A phenylalanine near the C-terminal end of bacterial orotate phosphoribosyltransferase offers a hydrophobic foothold in a largely helical site that is otherwise rich in charged side chains. The binder is an 88-residue miniprotein that meets this site with two helices. All structures and binding effects described here are computed predictions, and none has been measured.

Target sequence: MNTSQMKLGQEFLKFALECQAFKFGEFSLKDGSTSDIFFDSSAFNSGNQLRKLSRFLAKAIKLEIPECNLIYGSAYKGIPLACAVSIELAELRGKDVGYLFDRKEKKQHGDGGSFVGKVPTNKDIIVFVDDVITSASTKITGMEKVLKAFDVKFEAIIVGVDRRSPNGLPVDQVPVYSLTTLQDARAFQSSICDNP

Starting binder sequence: QRLNPLFVELWRILDRFMELEDEMDEVERRLREARERLKKGDEEAKEEIKELEKRLRELEREYEEVEEEYERVMREIDARAAERERRQ

The predicted pose of the binder on its target:
Amino acid sequence: MNTSQMKLGQEFLKFALECQAFKFGEFSLKDGSTSDIFFDSSAFNSGNQLRKLSRFLAKAIKLEIPECNLIYGSAYKGIPLACAVSIELAELRGKDVGYLFDRKEKKQHGDGGSFVGKVPTNKDIIVFVDDVITSASTKITGMEKVLKAFDVKFEAIIVGVDRRSPNGLPVDQVPVYSLTTLQDARAFQSSICDNP
Amino acid sequence: QRLNPLFVELWRILDRFMELEDEMDEVERRLREARERLKKGDEEAKEEIKELEKRLRELEREYEEVEEEYERVMREIDARAAERERRQ
């Protein structure tokens, strides 16, 4: 699409390959189908890896939603990610960025959920960040928790990898941007080894 | 499996982009801090700002050169992919 977006995605793919977050071969999926590629976000498990992942996401936000001032992440992996992305985006822009995340609910005996971070208002430009999107339903669930608690809206969902087929579709009218997709990762891998 | 020479070149180009981007981000951070110090009366920041602005322009020129290499390599990769599709 645009050169800046393509370069950022390829830089992310290189990083993800170096962390072994993408694996190639033959994989059996839960729906009974097979895939020649697998993305495992648990491969990002060190401070340096988290910082780099978060910087890639922050750069994607800077490109797509330059006025973003609040980062939301859902439990579990979204919690450290919301914090780290807010730090990286604030540094890149020189303008502060808030974070927000939900506690994982314990049994159904509290206030139905609690949040940590900046209390959002309808003036906030909120981006939902995650390492991956695999379905619309998990993102809908995360957004609904926030929308029930506050009178706000989400500007976008930004992820490392869109694993959906087809990819790129909005979730409840909220745009989804990804650093890469399984299709793009597969195409990139083919360039490596497709010259016998 | 034999490595594609275009991929080896692309990997080098991506490394260079990431190096330049990291350095440009650091220079921009230092510029923001120096401009804040100048606002607060630190006159020594004036010379630092000039040096950092010069460095940023140098990095931007290098970045543009790498972009030209990237665009050439990507055109060749795309052309070979299109040729392969026609053969199938």

Binder helix 1 runs from target Phe188, past Lys14 and Glu11, to Arg55, Lys59 and Glu91, while helix 2 meets target Lys7 and Gln10. Every swap is made in the binder, and each trial is built on and compared with the current lead, initially the starting design.

Trial 1 is Phe17His + Arg32Leu + Glu67Val. Phe17 rests against target Lys7, Glu67 forms a salt bridge with that lysine, and Arg32 hydrogen-bonds to the backbone of target Glu91. The variant is far less likely to bind, by the model. It has no reliable bound position, perhaps because both the nonpolar and the charged partner of Lys7 are gone.

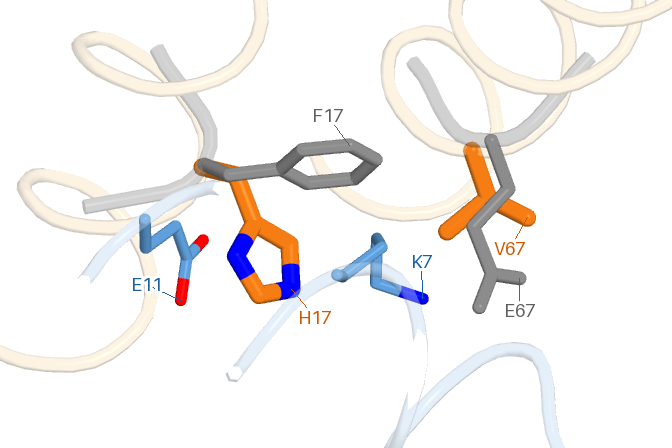
Phe17His and Glu67Val near target Lys7 and Glu11, with old side chains gray, new ones orange and target residues blue. These views use one predicted model apiece and draw its polar contacts as dashes; the text follows the consensus of the predictions, so the two can differ.

Trial 2, Gln1Met + Met18Ile + Glu21Asp, alters residues that touch target Cys193, Glu11 and Lys59, respectively. Predicted binding is essentially unchanged, and the swaps are not kept. Met1 and Ile18 retain their partners, while the shorter Asp21 loses the Lys59 salt bridge, which suggests that this pairing is dispensable.

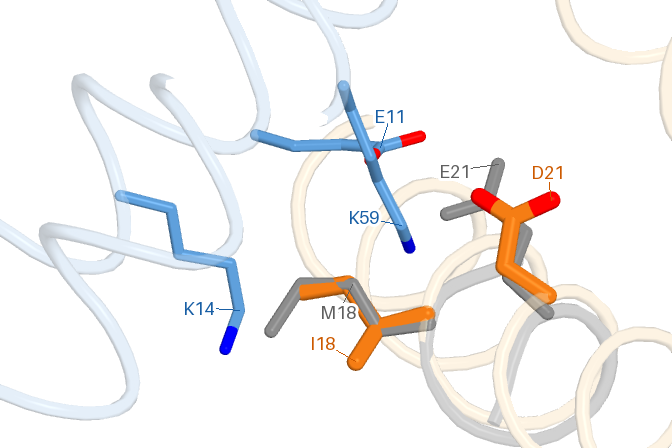
Glu21Asp and Met18Ile beside target Glu11, Lys14 and Lys59.

Trial 3 makes Asp25Leu + Met74Ile. Asp25 pairs with target Arg55 and Lys59, and Met74 lies against target Gln10. By the model, binding becomes much less likely. No dependable complex emerges, plausibly because leucine cannot compensate the basic patch.

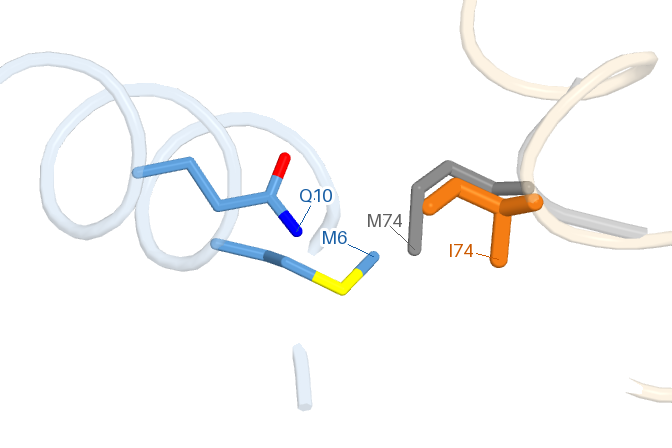
Met74Ile, overlaid on the earlier pose, with target Met6 and Gln10.

Trial 4 is Leu3Glu + Leu14Glu + Glu21Lys. Leu3 grazes target Ile192, Leu14 sits against target Gln10 and Lys14, and Glu21 bridges to target Lys59. The predicted chance of binding falls sharply. The binder's placement is uncertain; burying a charge at position 14 and setting lysine near Lys59 are both possible costs.

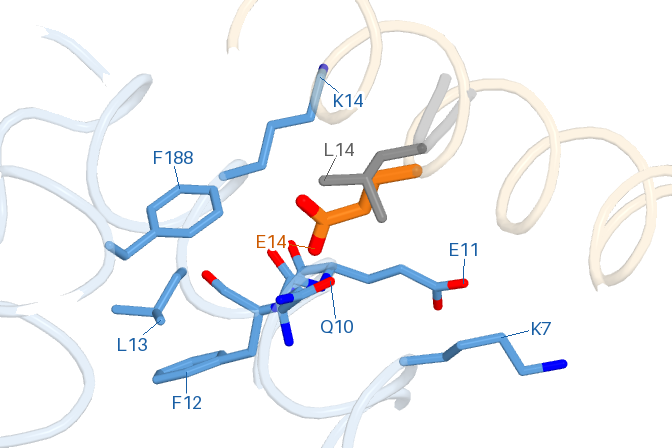
Leu14Glu, overlaid on the earlier pose, among target Gln10, Glu11, Lys14 and Phe188.

In trial 5, Leu10Phe + Arg29Lys, the outgoing leucine touches target Phe188 and the arginine leans on target Glu91. The modelled interaction gets stronger, and this variant becomes the current lead. Phe10 reaches target Gln10 as well as Phe188, and Lys29 forms a salt bridge with Glu91, although binder Glu21 loses its bridge to Lys59. Fuller packing, the new charge pair or both may account for the gain.

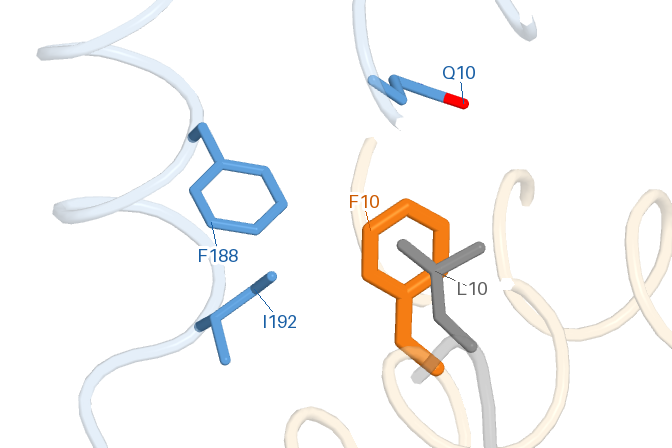
Leu10Phe beside target Gln10, Phe188 and Ile192.

Trial 6 places Tyr63Leu + Glu71Pro + Arg84Asp in helix 2. Tyr63 hydrogen-bonds to target Lys7, Glu71 skims target Thr3, and Arg84 brushes target Ser190 and Asp194. The modelled interaction gets weaker. Leu63 only grazes Lys7 and the other new residues make no lasting contact, though binder Arg2 and Arg80 engage Asp194. The lost hydrogen bond or proline's disruption of the helix could be responsible.

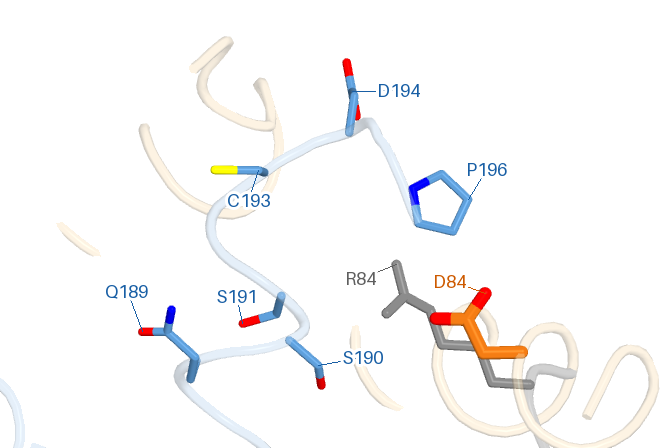
Arg84Asp near target Ser190 and Asp194.

Trial 7 is Tyr70Arg + Met74Phe. Tyr70 covers target Lys7 and Gln10 and hydrogen-bonds to the latter, while Met74 lightly touches target Met6 and Gln10. The result is a much weaker modelled interaction. Arg70 keeps the hydrogen bond but not the packing, and Phe74 hardly reaches Gln10. A positive charge near Lys7 may also be unfavorable.

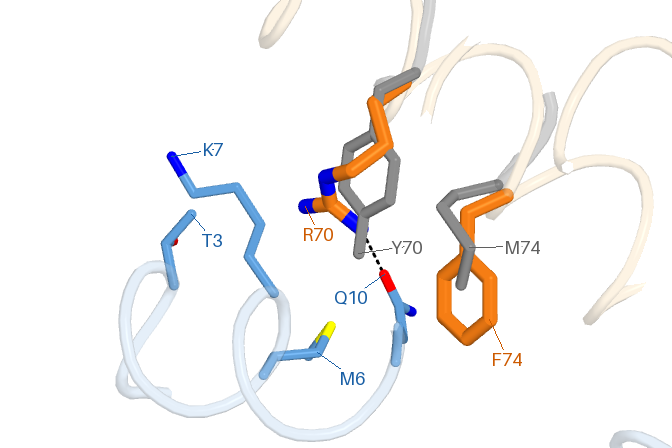
Tyr70Arg and Met74Phe with target Met6, Lys7 and Gln10.

Trial 8 combines Asn4Val + Glu67Thr + Arg80Thr. Asn4, in the N-terminal loop, lies against target Ile192 and Asp194; Glu67 pairs with target Lys7; Arg80 has no regular partner. Binding is far less likely, by the model. No credible arrangement is found, possibly reflecting loss of the Lys7 salt bridge or of asparagine's fit against the target.

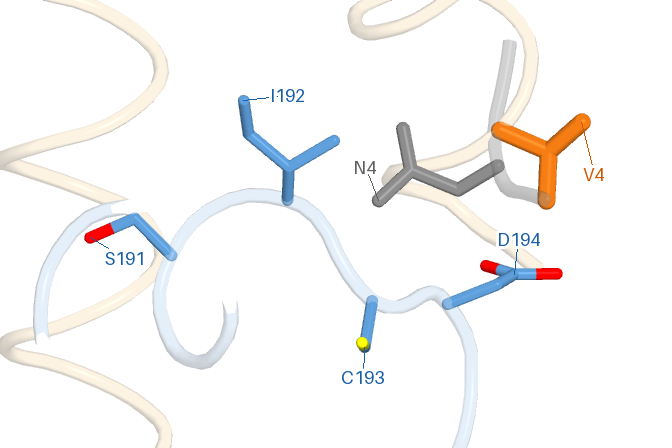
Asn4Val, overlaid on the earlier pose, along target Ser191 to Asp194.

Trial 9 is Phe10Leu + Lys29Glu + Ala81Ile. Phe10 contacts target Gln10 and Phe188, Lys29 pairs with target Glu91, and Ala81 makes no persistent contact. The model rates this variant much less likely to bind and cannot place it securely. Since the starting design accommodates Leu10, repulsion between Glu29 and Glu91 is a reasonable suspect.

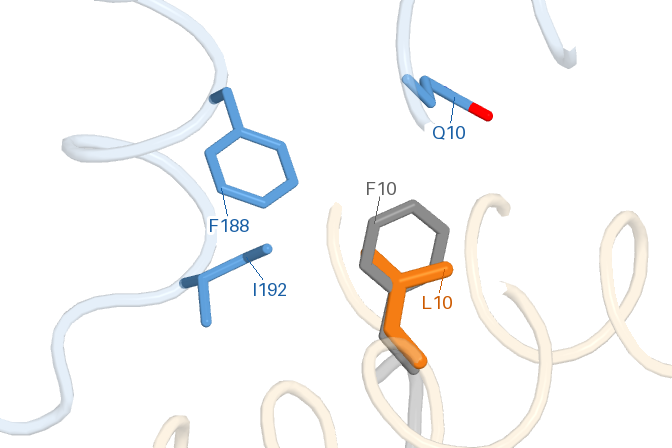
Phe10Leu, overlaid on the earlier pose, with target Gln10, Phe188 and Ile192.

Trial 10 makes Phe17Leu + Glu67Asp + Arg84Tyr. Phe17 and Glu67 both engage target Lys7, and Arg84 just reaches target Ser190 and Asp194. The predicted likelihood of binding drops steeply, leaving no trustworthy complex. Aspartate preserves the charge, so reach or packing around Lys7 may matter too.

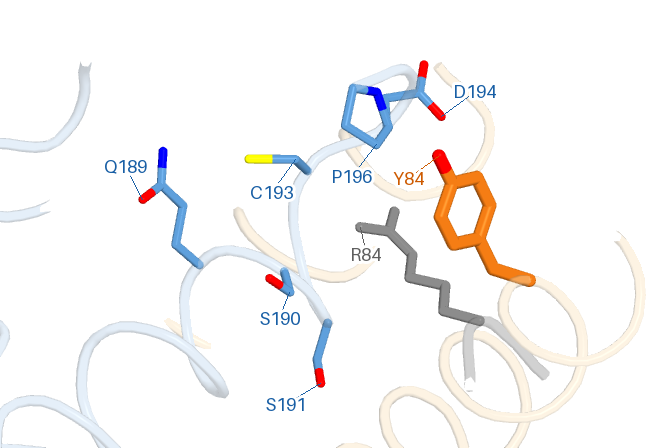
Arg84Tyr, overlaid on the earlier pose, near target Ser190 and Asp194.

Trial 11 is Asp22Glu + Tyr70His + Ile77Leu. Asp22 has no stable partner, Tyr70 lies over target Lys7 and Gln10, and Ile77 grazes target Ser191. The modelled interaction strengthens, and all three swaps enter the current lead. His70 retains the Lys7 packing and the Gln10 hydrogen bond, Glu22 brushes target Arg51, and Leu77 has no lasting contact. Binder Gln1 also settles against target Cys193, but these modest changes do not clearly explain the gain.

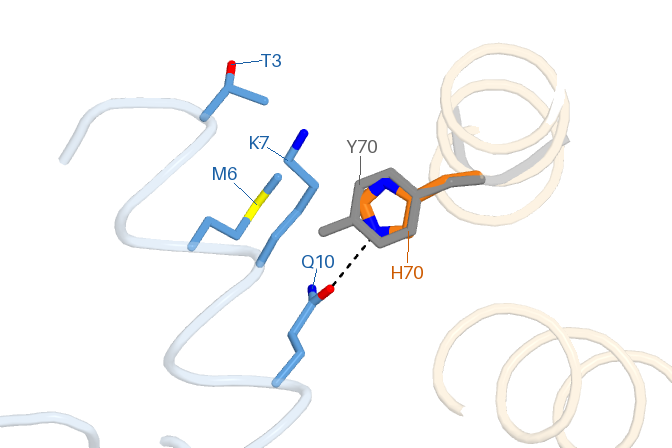
Tyr70His beside target Lys7 and Gln10.

In trial 12, Arg2Glu + Asp15Ala + Met18Gln, the old residues provide a backbone hydrogen bond to target Asp194, a salt bridge to target Lys14 and packing against target Glu11, respectively. This design is far less likely to bind, by the model. Its position is unresolved; an acid near Asp194 and the missing Lys14 bridge are plausible causes.

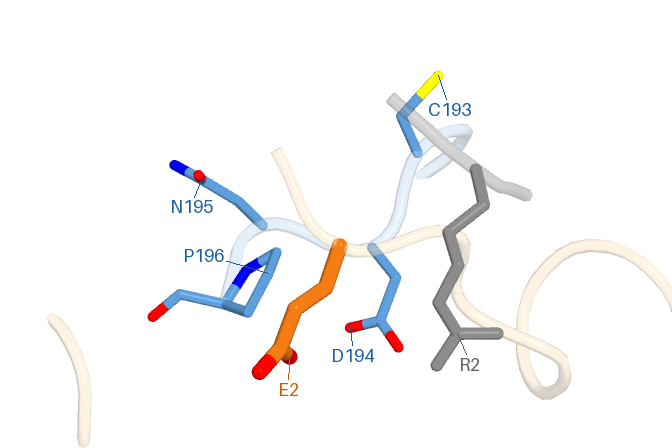
Arg2Glu, overlaid on the earlier pose, along target Cys193 to Pro196.

Trial 13 is Trp11Leu + His70Arg + Met74Phe. Trp11 spans target Lys14, Leu17, Glu18 and Phe188 and hydrogen-bonds to Glu18. His70 engages target Lys7 and Gln10, and Met74 skims Gln10. The modelled interaction gets much weaker. Leu11 loses Leu17 and Glu18, whereas Arg70 preserves the histidine's contacts and Phe74 rests on target Met6 and Gln10. Loss of the broad indole ring probably contributes, but Arg70 and Phe74 also fare poorly together in trial 7.

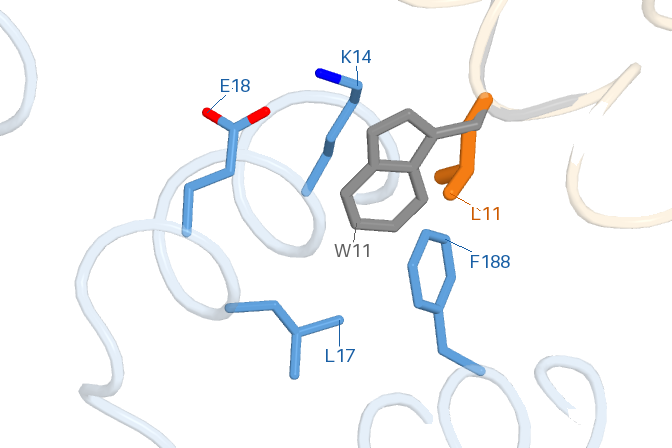
Trp11Leu against target Lys14, Leu17, Glu18 and Phe188.

Trial 14, Lys50Glu + Lys54Ala, changes helix 2 residues with no sustained target contact. Modelled binding stays about level, and the current lead is retained. The new side chains also make no lasting contact, which likely explains the indifference.

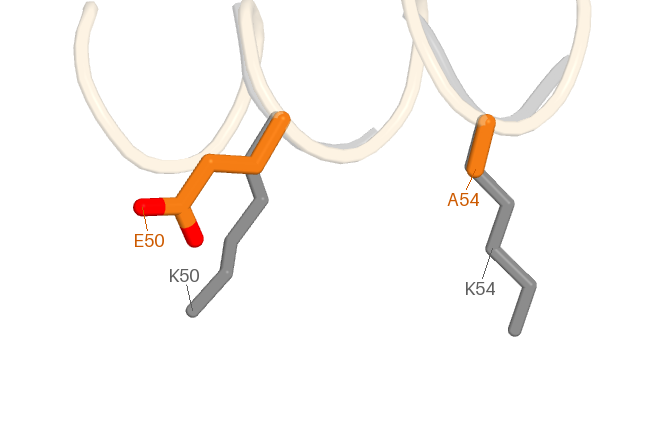
Lys50Glu and Lys54Ala, with no target residue close enough to draw.

Trial 15 is Asp25Phe + His70Arg. Asp25 bridges to target Arg55 and Lys59 and touches Leu92, while His70 contacts target Lys7 and Gln10. The modelled interaction weakens greatly. Phe25 lies against target Glu91 and Leu92 without the salt bridges, and Arg70 loses the Gln10 hydrogen bond. A new bridge from binder Glu22 to Arg55 apparently cannot make up for these polar losses.

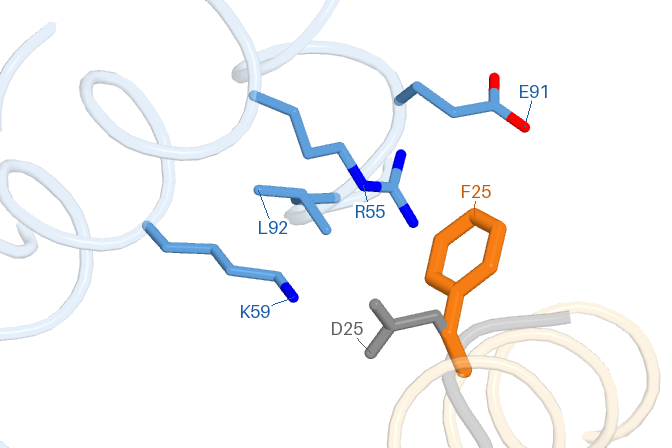
Asp25Phe among target Arg55, Lys59, Glu91 and Leu92.

The best design is that of trial 11, carrying Leu10Phe + Asp22Glu + Arg29Lys + Tyr70His + Ile77Leu. Its interface is confidently predicted, and its modelled interaction is far stronger than that of the starting design.

Final binder sequence: QRLNPLFVEFWRILDRFMELEEEMDEVEKRLREARERLKKGDEEAKEEIKELEKRLRELEREYEEVEEEHERVMRELDARAAERERRQ

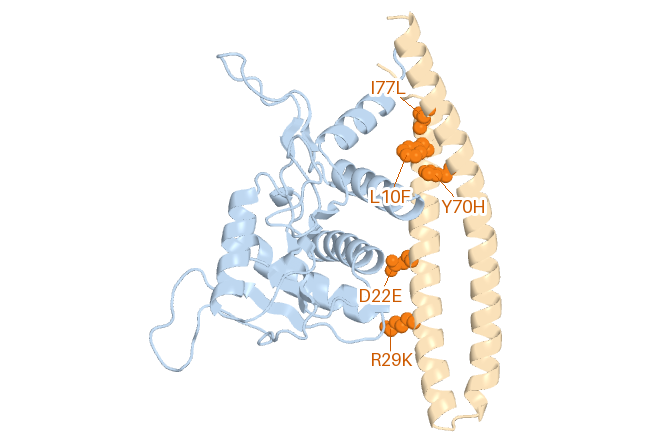
The whole final complex, with the target pale blue, the binder pale orange and side chains that differ from the start as orange spheres.

Because swaps always come in groups, preferences at single positions remain inferences. The predictions favor aromatic binder residues at 7, 10 and 11 around target Phe188, with a nonpolar Leu14 alongside. Along helix 1 they favor complementary charges: Asp15 for target Lys14, Asp25 for target Arg55 and Lys59, and Lys29 for target Glu91. Binder Asn4 and Arg32 add hydrogen bonds to the target backbone at either end of the site. Around target Lys7 and Gln10, the preferred set is Phe17, Glu67 and a hydrogen-bonding ring such as histidine at 70. The predictions disfavor designs that replace Asp25 or Glu67, shrink Trp11, put arginine at 70, place acids at 2, 14 or 29, or introduce proline into helix 2.